User: The target is a DUF4160 domain-containing protein from Butyrivibrio proteoclasticus: MPSFPNLLGFKIFIWSNEGCPLEPAHIHVTDNIPSKNATKFWILSNGKVELASNGSHLSEKDLSRLKRALEDYTDVYVAKWEAYHNVKATFHDKMN

The starting antibody Fv is: VH: QVQLVESGGGLVKPGGSLRLSCVSSGFLLNIFRISWVRQAPGGGLEWVANIDGDGGSVYYVDSVKGRFTSSRDNTKNSLFLQLNSLRAEDTGIYYCTRLGFFTSNWGQGTLVTVSS VL: DVVLTQSPLSLPVILGQPASISCRSSQSLVNSYGYNYLNWFQQRPGQSPRRLIYKASNRASGVPERFSGSGSGTDFTLEISRVEAEDVGIYYCMQDVQNPWTFGQGTKVEIK

Predicted structure:
């Protein structure tokens, strides 16, 4: 399970859920123990992020702050995501 | 608000040394690969070094290998390029840059002139 | 090393007209993941380079729609659909598929 330095006191990580087909590039965030149900953001093809689900039940204010903070690091998140899964990333905003 | 600011350039005689600095802000330096790129008089660009994030490696282009040493100090948000045994062909503007999947950030550059 | 050859090296242009720059690579820029690792940079007079296009055809944030990239493998093109005065400068292609990362020679674009 790849992880990254905390942002705003939250843990940032890639969950190794290998559903088939592989999901678009995404990152998980939690204030607790990392899990498959932690708050999830899609990484978009323009380097922005979009909330997919809020399983960690973060406040709307924290989600907004995290969105801005995460967007500064999507270059690193996508690179690690591709290396971890050994495939070309797909992006949620490019799915029909 | 990502910024990279280079300093330490100057005029030096062949065989001399300089130490360039790149001060960063607006991102966590310890996880990003940062690079040094130089631009010769006349415009040519050359990738000089890639410095991976913490625990990673450093790559140097062959023309500077053994003469240039790069390092990073994350506690000072800084990267360094030590230029030794300088030659006239090393003359140029030296940039530190962050080239990511989506983004590209460049400093303003610092001029190195190697002349007798 | 991967060698990138740009054509033309000097490109006088007319405001409002299209312009095109070619970049040819000595070897394929497609990696095992299927991306074309070719970037286009613009350097306006007195400024640092800025990236216009990444992964051959994706416009970087804030880049006008008049810029587009195309091509794959070894042959790539940057197009400006309608040249504006602010487009004066030097344009470089650059590969980041393997170390050392390398640039083309540059194409100087200037208004006739």
């Amino acid at each position: 399970m790849p992880s990254f330095p905390n942002l705003l006191g939250f843990k940032i990580f890639i969950w190794s859920n290998e559903g088939c087909p592989l999901e678009p590039a995404h990152i998980h965030v939690t204030d607790n123990i990392p899990s498959k149900n932690a708050t999830k953001f899609w990484i978009l093809s323009n380097g922005k992020v979009e909330l997919a689900s809020n399983g960690s039940h973060l406040s709307e204010k924290d989600l907004s702050r995290l969105k801005r903070a995460l967007e500064d690091y999507t270059d690193v998140y996508v690179a690690k995501w591709e290396a971890y899964h050994n495939v070309k990333a797909t992006f949620h905003d490019k799915m029909n | 608000q990502v910024q990279l600011v280079e300093s330490g350039g100057g005029l030096v005689k062949p065989g001399g040394s300089l130490r360039l600095s790149c001060v960063s802000s607006g991102f966590l330096l310890n996880i990003f690969r940062i690079s040094w790129v130089r631009q010769a008089p006349g415009g040519g660009l050359e990738w000089v070094a890639n410095i991976d994030g913490d625990g990673g490696s450093v790559y140097y282009v062959d023309s500077v290998k053994g003469r240039f040493t790069s390092s990073r100090d994350n506690t000072k948000n800084s990267l360094f390029l030590q230029l030794n045994s300088l030659r006239a062909e090393d003359t140029g503007i030296y940039y530190c840059t962050r080239l990511g999947f989506f983004t590209s950030n460049w400093g303003q550059g610092t001029l190195v002139t190697v002349s007798s | 090393d991967v060698v990138l050859t740009q054509s033309p090296l000097s490109l006088p242009v007319i405001l409002g007209q299209p312009a095109s720059i070619s970049c040819r690579s000595s070897q394929s820029l497609v990696n095992s993941y299927g991306y074309n690792y070719l970037n286009w940079f613009q350097q306006r007079p007195g400024q640092s380079p800025r990236r216009l296009i990444y992964k051959a055809s994706n416009r970087a944030s804030g880049v006008p729609e008049r810029f587009s990239g195309s091509g794959s493998g070894t042959d790539f093109t940057l197009e400006i659909s309608r040249v504006e005065a602010e487009d004066v400068g030097i344009y470089y292609c650059m590969q980041d598929v393997q170390n050392p990362w390398t640039f083309g020679q540059g194409t100087k674009v200037e208004i006739k």

Where do they meet?

Model: VH loops cover target Pro5, the helix around Tyr73 and Asp75, and a patch including Ile43 and Phe91. VL reaches target Ser45, Glu82 and the loop from Asn86 to Ala89. Numbering is sequential along each chain. All structures and outcomes here are computed predictions, not laboratory measurements.

User: With that design as the parent, what do VH Phe32 to Val and VL Tyr33 to Phe do?

Model: Phe32 rests against target Tyr73 and Val76, and Tyr33 against target Asn86 and Val87. The modelled interaction gets much weaker. VL Phe33 adds target Lys88, but VH Val32 only grazes Val76, and backbone hydrogen bonds to target Asp75 disappear. Lost aromatic bulk may be responsible, though neither substitution is isolated.

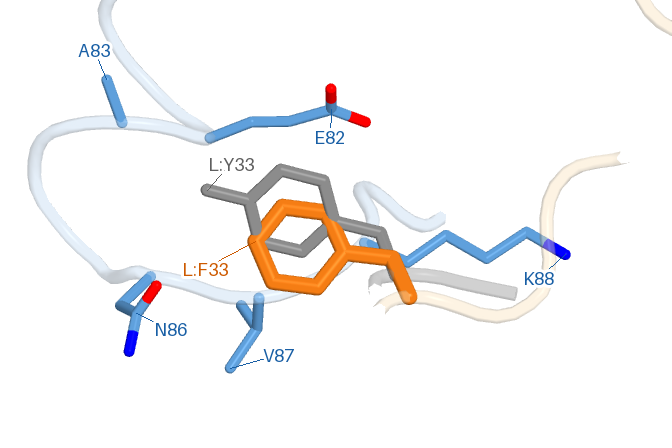
VL Tyr33 to Phe near target Asn86 and Val87, with the old side chain gray, the new orange and the target blue. Only one of the repeated predictions is pictured each time, with dashes for its possible hydrogen bonds; only those that persist from model to model count as bonds in the text.

User: What about VH Leu28 to Phe with VL Tyr33 to Arg?

Model: Leu28 touches target Pro5 and Tyr73, while Tyr33 meets target Asn86 and Val87. This variant's predicted interaction is far weaker. Phe28 loses Pro5, and Arg33 trades its loop contacts for a salt bridge to target Glu82, which apparently cannot compensate.

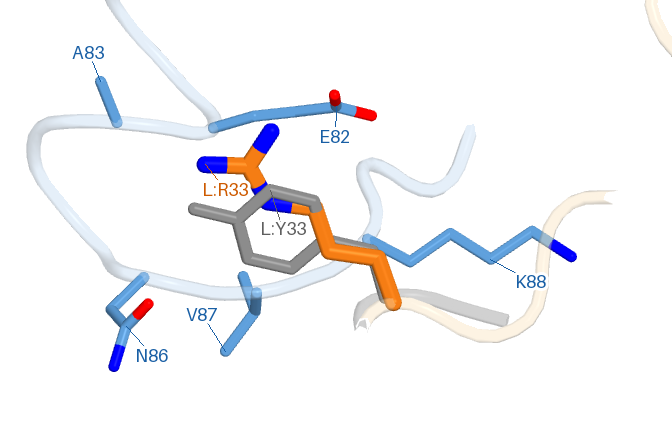
VL Tyr33 to Arg, beside target Glu82, Asn86 and Val87.

User: And VH Leu28 to Val with VH Ile31 to Thr?

Model: Both original residues contact target Pro5 and Tyr73, with Ile31 also reaching Val76. The modelled interaction weakens sharply, and no reliable placement emerges. Smaller side chains may cover this hydrophobic patch poorly.

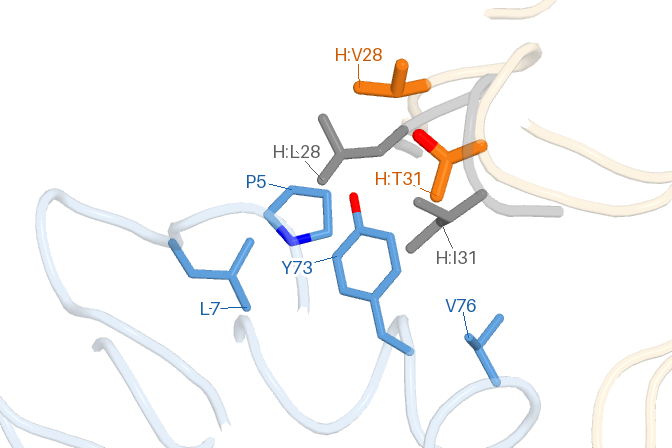
VH Leu28 to Val and Ile31 to Thr, overlaid on the parent's pose near target Pro5 and Tyr73.

User: How about VH Phe101 to Tyr with VL Tyr35 to His?

Model: Phe101 lies against target Val78 and Phe91, its backbone bonding to Asp75. Tyr35 touches target Lys88 and hydrogen-bonds to Glu82 and the Ala89 backbone. The modelled interaction gets stronger, so this variant becomes the parent. Tyr101 loses the backbone bond but keeps the ring contacts and hydrogen-bonds to Glu82. His35 retains Glu82 and Lys88. The added hydroxyl plausibly suits the acidic edge of a hydrophobic patch, although either substitution could contribute.

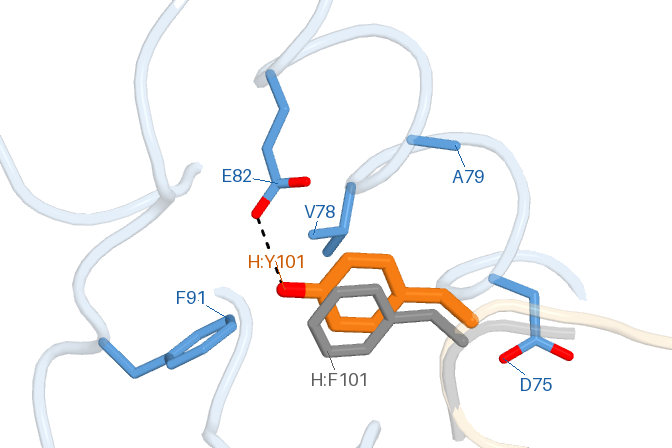
VH Phe101 to Tyr, among target Val78, Glu82 and Phe91.

User: What does VH Leu28 to Ile do?

Model: In this parent, Leu28 contacts target Tyr73 through packing and a backbone hydrogen bond. Predicted strength is essentially unchanged, and the parent stays. Ile28 preserves both contacts, as seems reasonable for a similarly sized hydrophobic residue.

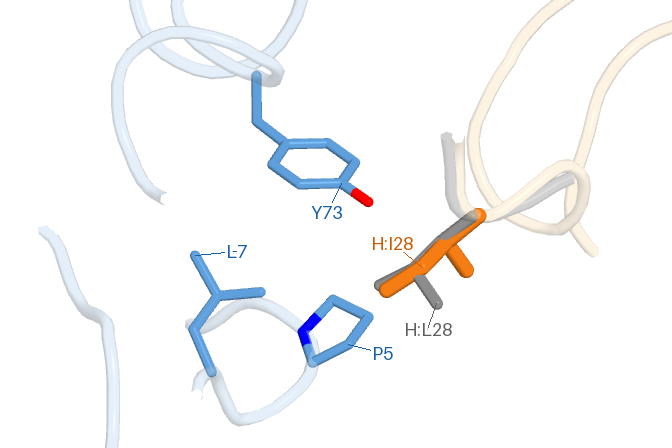
VH Leu28 to Ile, near target Pro5 and Tyr73.

User: And VL Ser32 to Asp?

Model: Ser32 just brushes target Asn86. The substitution weakens the modelled interaction. Asp32 finds no stable partner, and VH Thr103 loses its packing against target Asp75. The local contacts do not readily explain this.

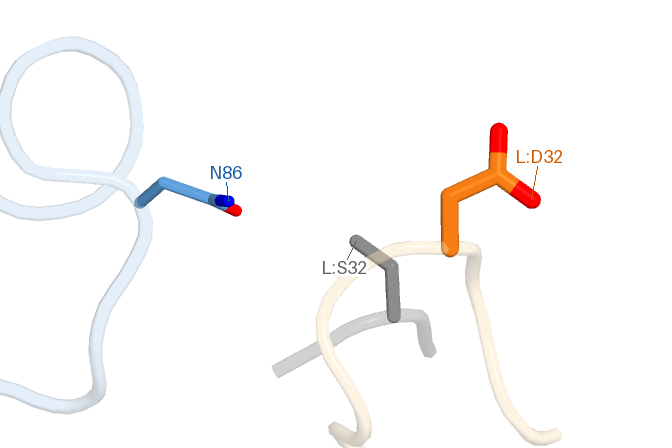
VL Ser32 to Asp, with target Asn86.

User: What happens with VH Leu28 to Trp and VH Tyr101 to Lys?

Model: Leu28 meets target Tyr73, while Tyr101 spans target Asp75, Val78, Glu82 and Phe91. A much weaker interaction is predicted, with no dependable pose. Tryptophan may be too bulky, or lysine may be a poor replacement for the ring.

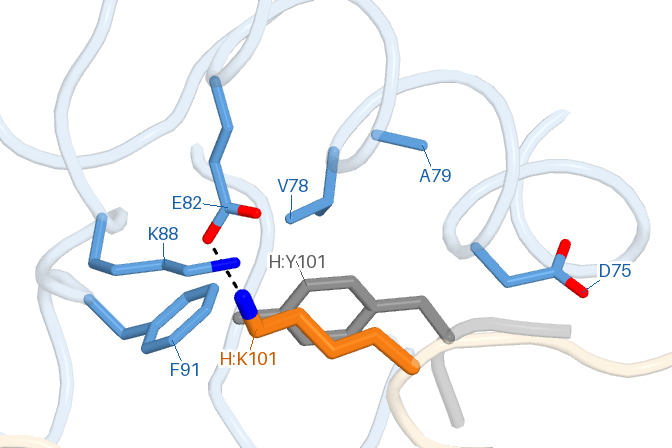
VH Tyr101 to Lys, near target Asp75, Val78 and Glu82.

User: And VH Gly100 to Lys with VH Tyr101 to Trp?

Model: Gly100 skims target Asp75, next to Tyr101 and its bond to target Glu82. Modelled strength drops steeply, and the binder's position is uncertain. Enlarging two neighbors could crowd the loop.

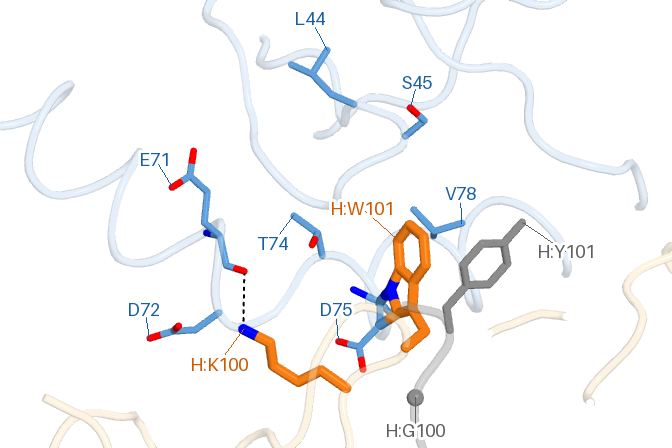
VH Gly100 to Lys and Tyr101 to Trp, with target Ser45, Asp75 and Val78.

User: What about VH Gly100 to Tyr alone?

Model: Glycine offers only that faint touch on target Asp75. The modelled interaction gets weaker. Tyr100 packs against target Asp75, Val76 and Ala79, but VH Arg98 loses its salt bridge to Asp75, and VH Leu28 its backbone bond to target Tyr73. The added packing seems to cost more useful polar contacts.

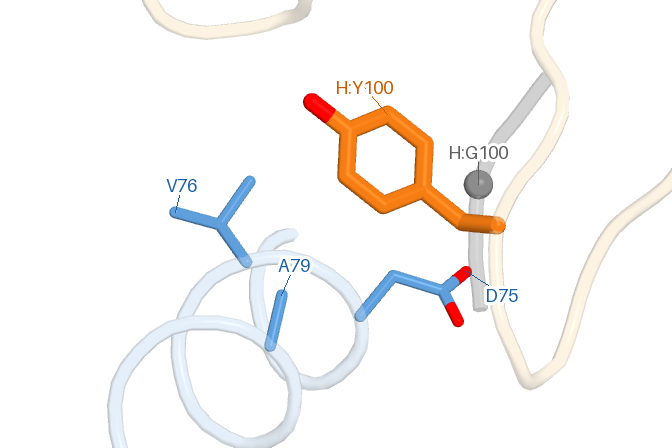
VH Gly100 to Tyr, beside target Asp75, Val76 and Ala79.

User: How does VL Tyr33 to Leu fare?

Model: Tyr33 currently touches target Glu82, Asn86 and Val87. The predicted interaction strengthens, and the substitution is carried forward. Leu33 has the same partners, so the contacts leave the gain unexplained; perhaps a compact hydrophobic side chain fits more easily.

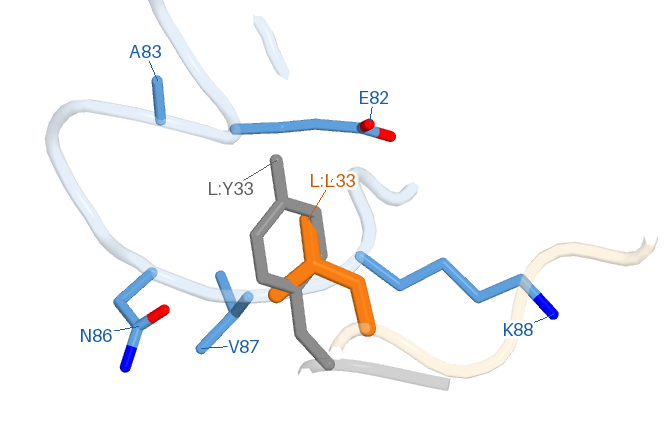
VL Tyr33 to Leu, beside target Glu82, Asn86 and Val87.

User: And VH Ile31 to Leu with VL Tyr37 to Leu?

Model: Ile31 contacts target Pro5, Tyr73 and Val76, whereas Tyr37 has no consistent target partner. This variant's modelled interaction is stronger, making it the parent. Leu31 keeps Pro5 and Tyr73, and Leu37 still lacks a steady contact. Subtle changes in fit or loop support could help, but neither substitution can be credited alone.

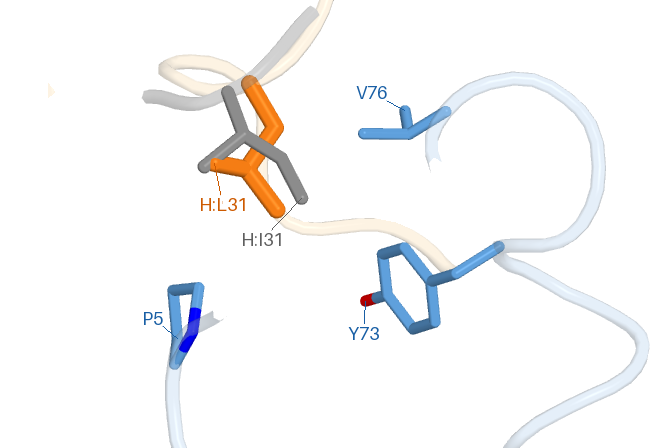
VH Ile31 to Leu, with target Pro5, Tyr73 and Val76.

User: What does VH Thr103 to Leu do?

Model: Thr103 hydrogen-bonds to target Asp75 through both backbone and side chain. The modelled interaction becomes far weaker. Leu103 keeps the backbone bond and packing but has no hydroxyl, and the VH Arg98 salt bridge also goes. The carboxylate is probably left short of polar partners.

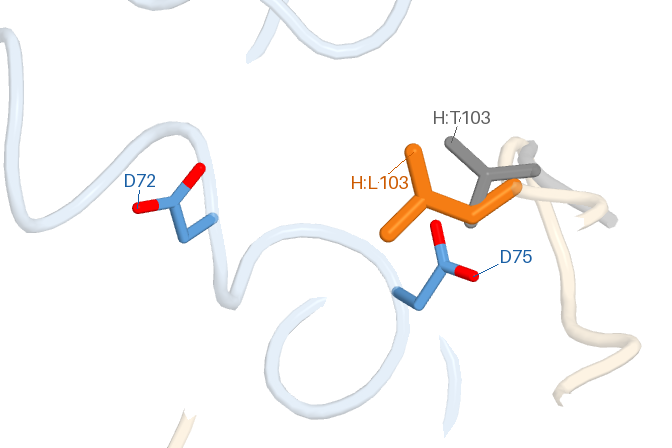
VH Thr103 to Leu, near target Asp72 and Asp75.

User: How about VH Phe32 to Pro with VL Leu33 to Pro?

Model: Phe32 covers target Tyr73 and Val76, and Leu33 meets target Glu82, Asn86 and Val87. The prediction is a weaker interaction. VH Pro32 scarcely reaches Val76, and VL Pro33 loses Asn86. Despite new contacts elsewhere, VH Phe102 and Thr103 lose their backbone bonds to target Asp75, suggesting that the loops shift.

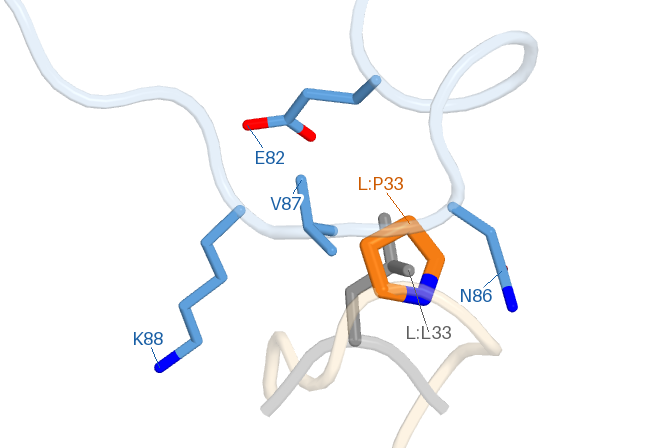
VL Leu33 to Pro, near target Glu82, Asn86 and Val87.

User: And VH Phe27 to Leu with VH Phe102 to Leu?

Model: Phe27 grazes target Tyr73, while Phe102 nestles among target Ile43, Ser45 to Gly47, Thr74, Asp75, Val78 and Phe91. The modelled interaction weakens greatly, leaving no trustworthy pose. Underfilling that pocket is a likely cause, though Phe27 may matter too.

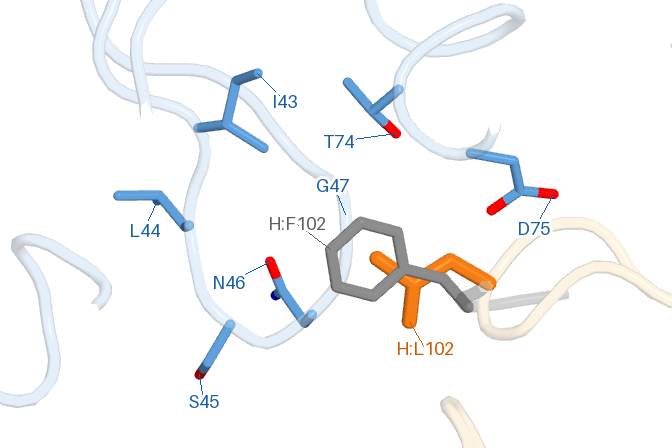
VH Phe102 to Leu, overlaid on the parent's pose near target Ile43, Ser45 and Thr74.

User: What about VH Tyr101 to Trp with VL His35 to Gln?

Model: Both parent residues hydrogen-bond to target Glu82, and Tyr101 also packs against target Asp75, Val78 and Phe91. The computed interaction is much weaker. Gln35 keeps its bond, but Trp101 loses its own, along with Phe91. VL Lys55 gains a salt bridge to Glu82, while VH Arg98 and Thr103 lose bonds to Asp75. The larger ring may unsettle the VH loop, though glutamine could contribute.

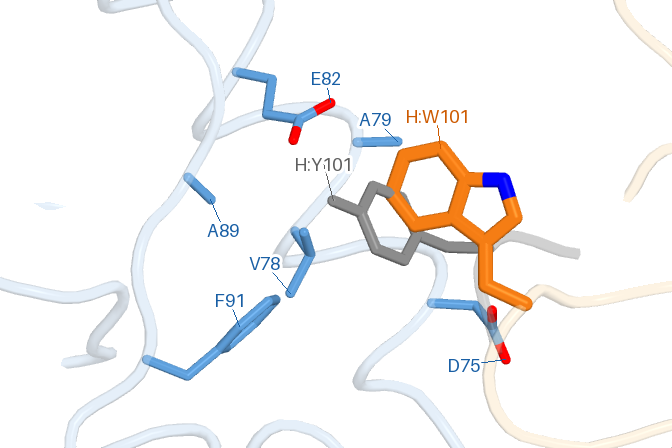
VH Tyr101 to Trp, among target Val78, Glu82 and Phe91.

User: Which design comes out best overall?

Model: It combines VH Ile31 to Leu and Phe101 to Tyr with VL Tyr33 to Leu, Tyr35 to His and Tyr37 to Leu. Its interface is confidently predicted, and its modelled interaction is much stronger than the starting design's.

Its sequence is: VH: QVQLVESGGGLVKPGGSLRLSCVSSGFLLNLFRISWVRQAPGGGLEWVANIDGDGGSVYYVDSVKGRFTSSRDNTKNSLFLQLNSLRAEDTGIYYCTRLGYFTSNWGQGTLVTVSS VL: DVVLTQSPLSLPVILGQPASISCRSSQSLVNSLGHNLLNWFQQRPGQSPRRLIYKASNRASGVPERFSGSGSGTDFTLEISRVEAEDVGIYYCMQDVQNPWTFGQGTKVEIK

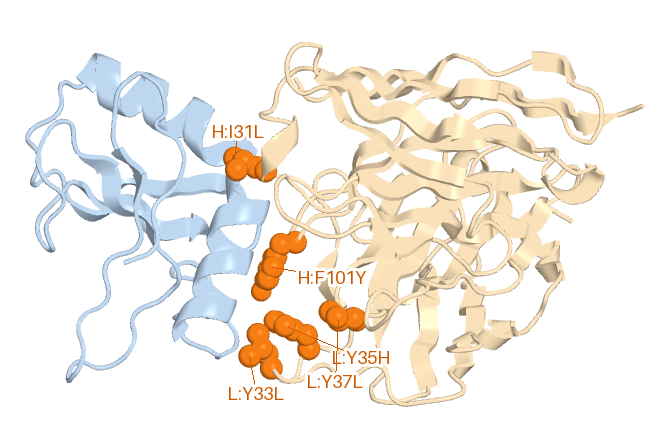
The whole complex, with the target pale blue, the binder pale orange and the substituted side chains as orange spheres.

User: What does this target want from a binder?

Model: The predictions favor aromatic packing flanked by polar partners for the target's acidic residues. VH Phe102 fills the pocket by target Ile43 and Phe91. VH Arg98 and Thr103 supply a charge and a hydroxyl to target Asp75, while VH Tyr101 and VL His35 hydrogen-bond to target Glu82. Around target Tyr73, they favor Leu or Ile at VH 28, Leu at VH 31 and Phe at VH 32. Leu at VL 33 suits target Asn86 and Val87.

They disfavor Tyr at VH 100, Leu at VH 103 and Asp at VL 32. Paired substitutions also argue, less directly, against shrinking VH 28, 31, 32 or 102, or placing Trp or Lys at VH 101.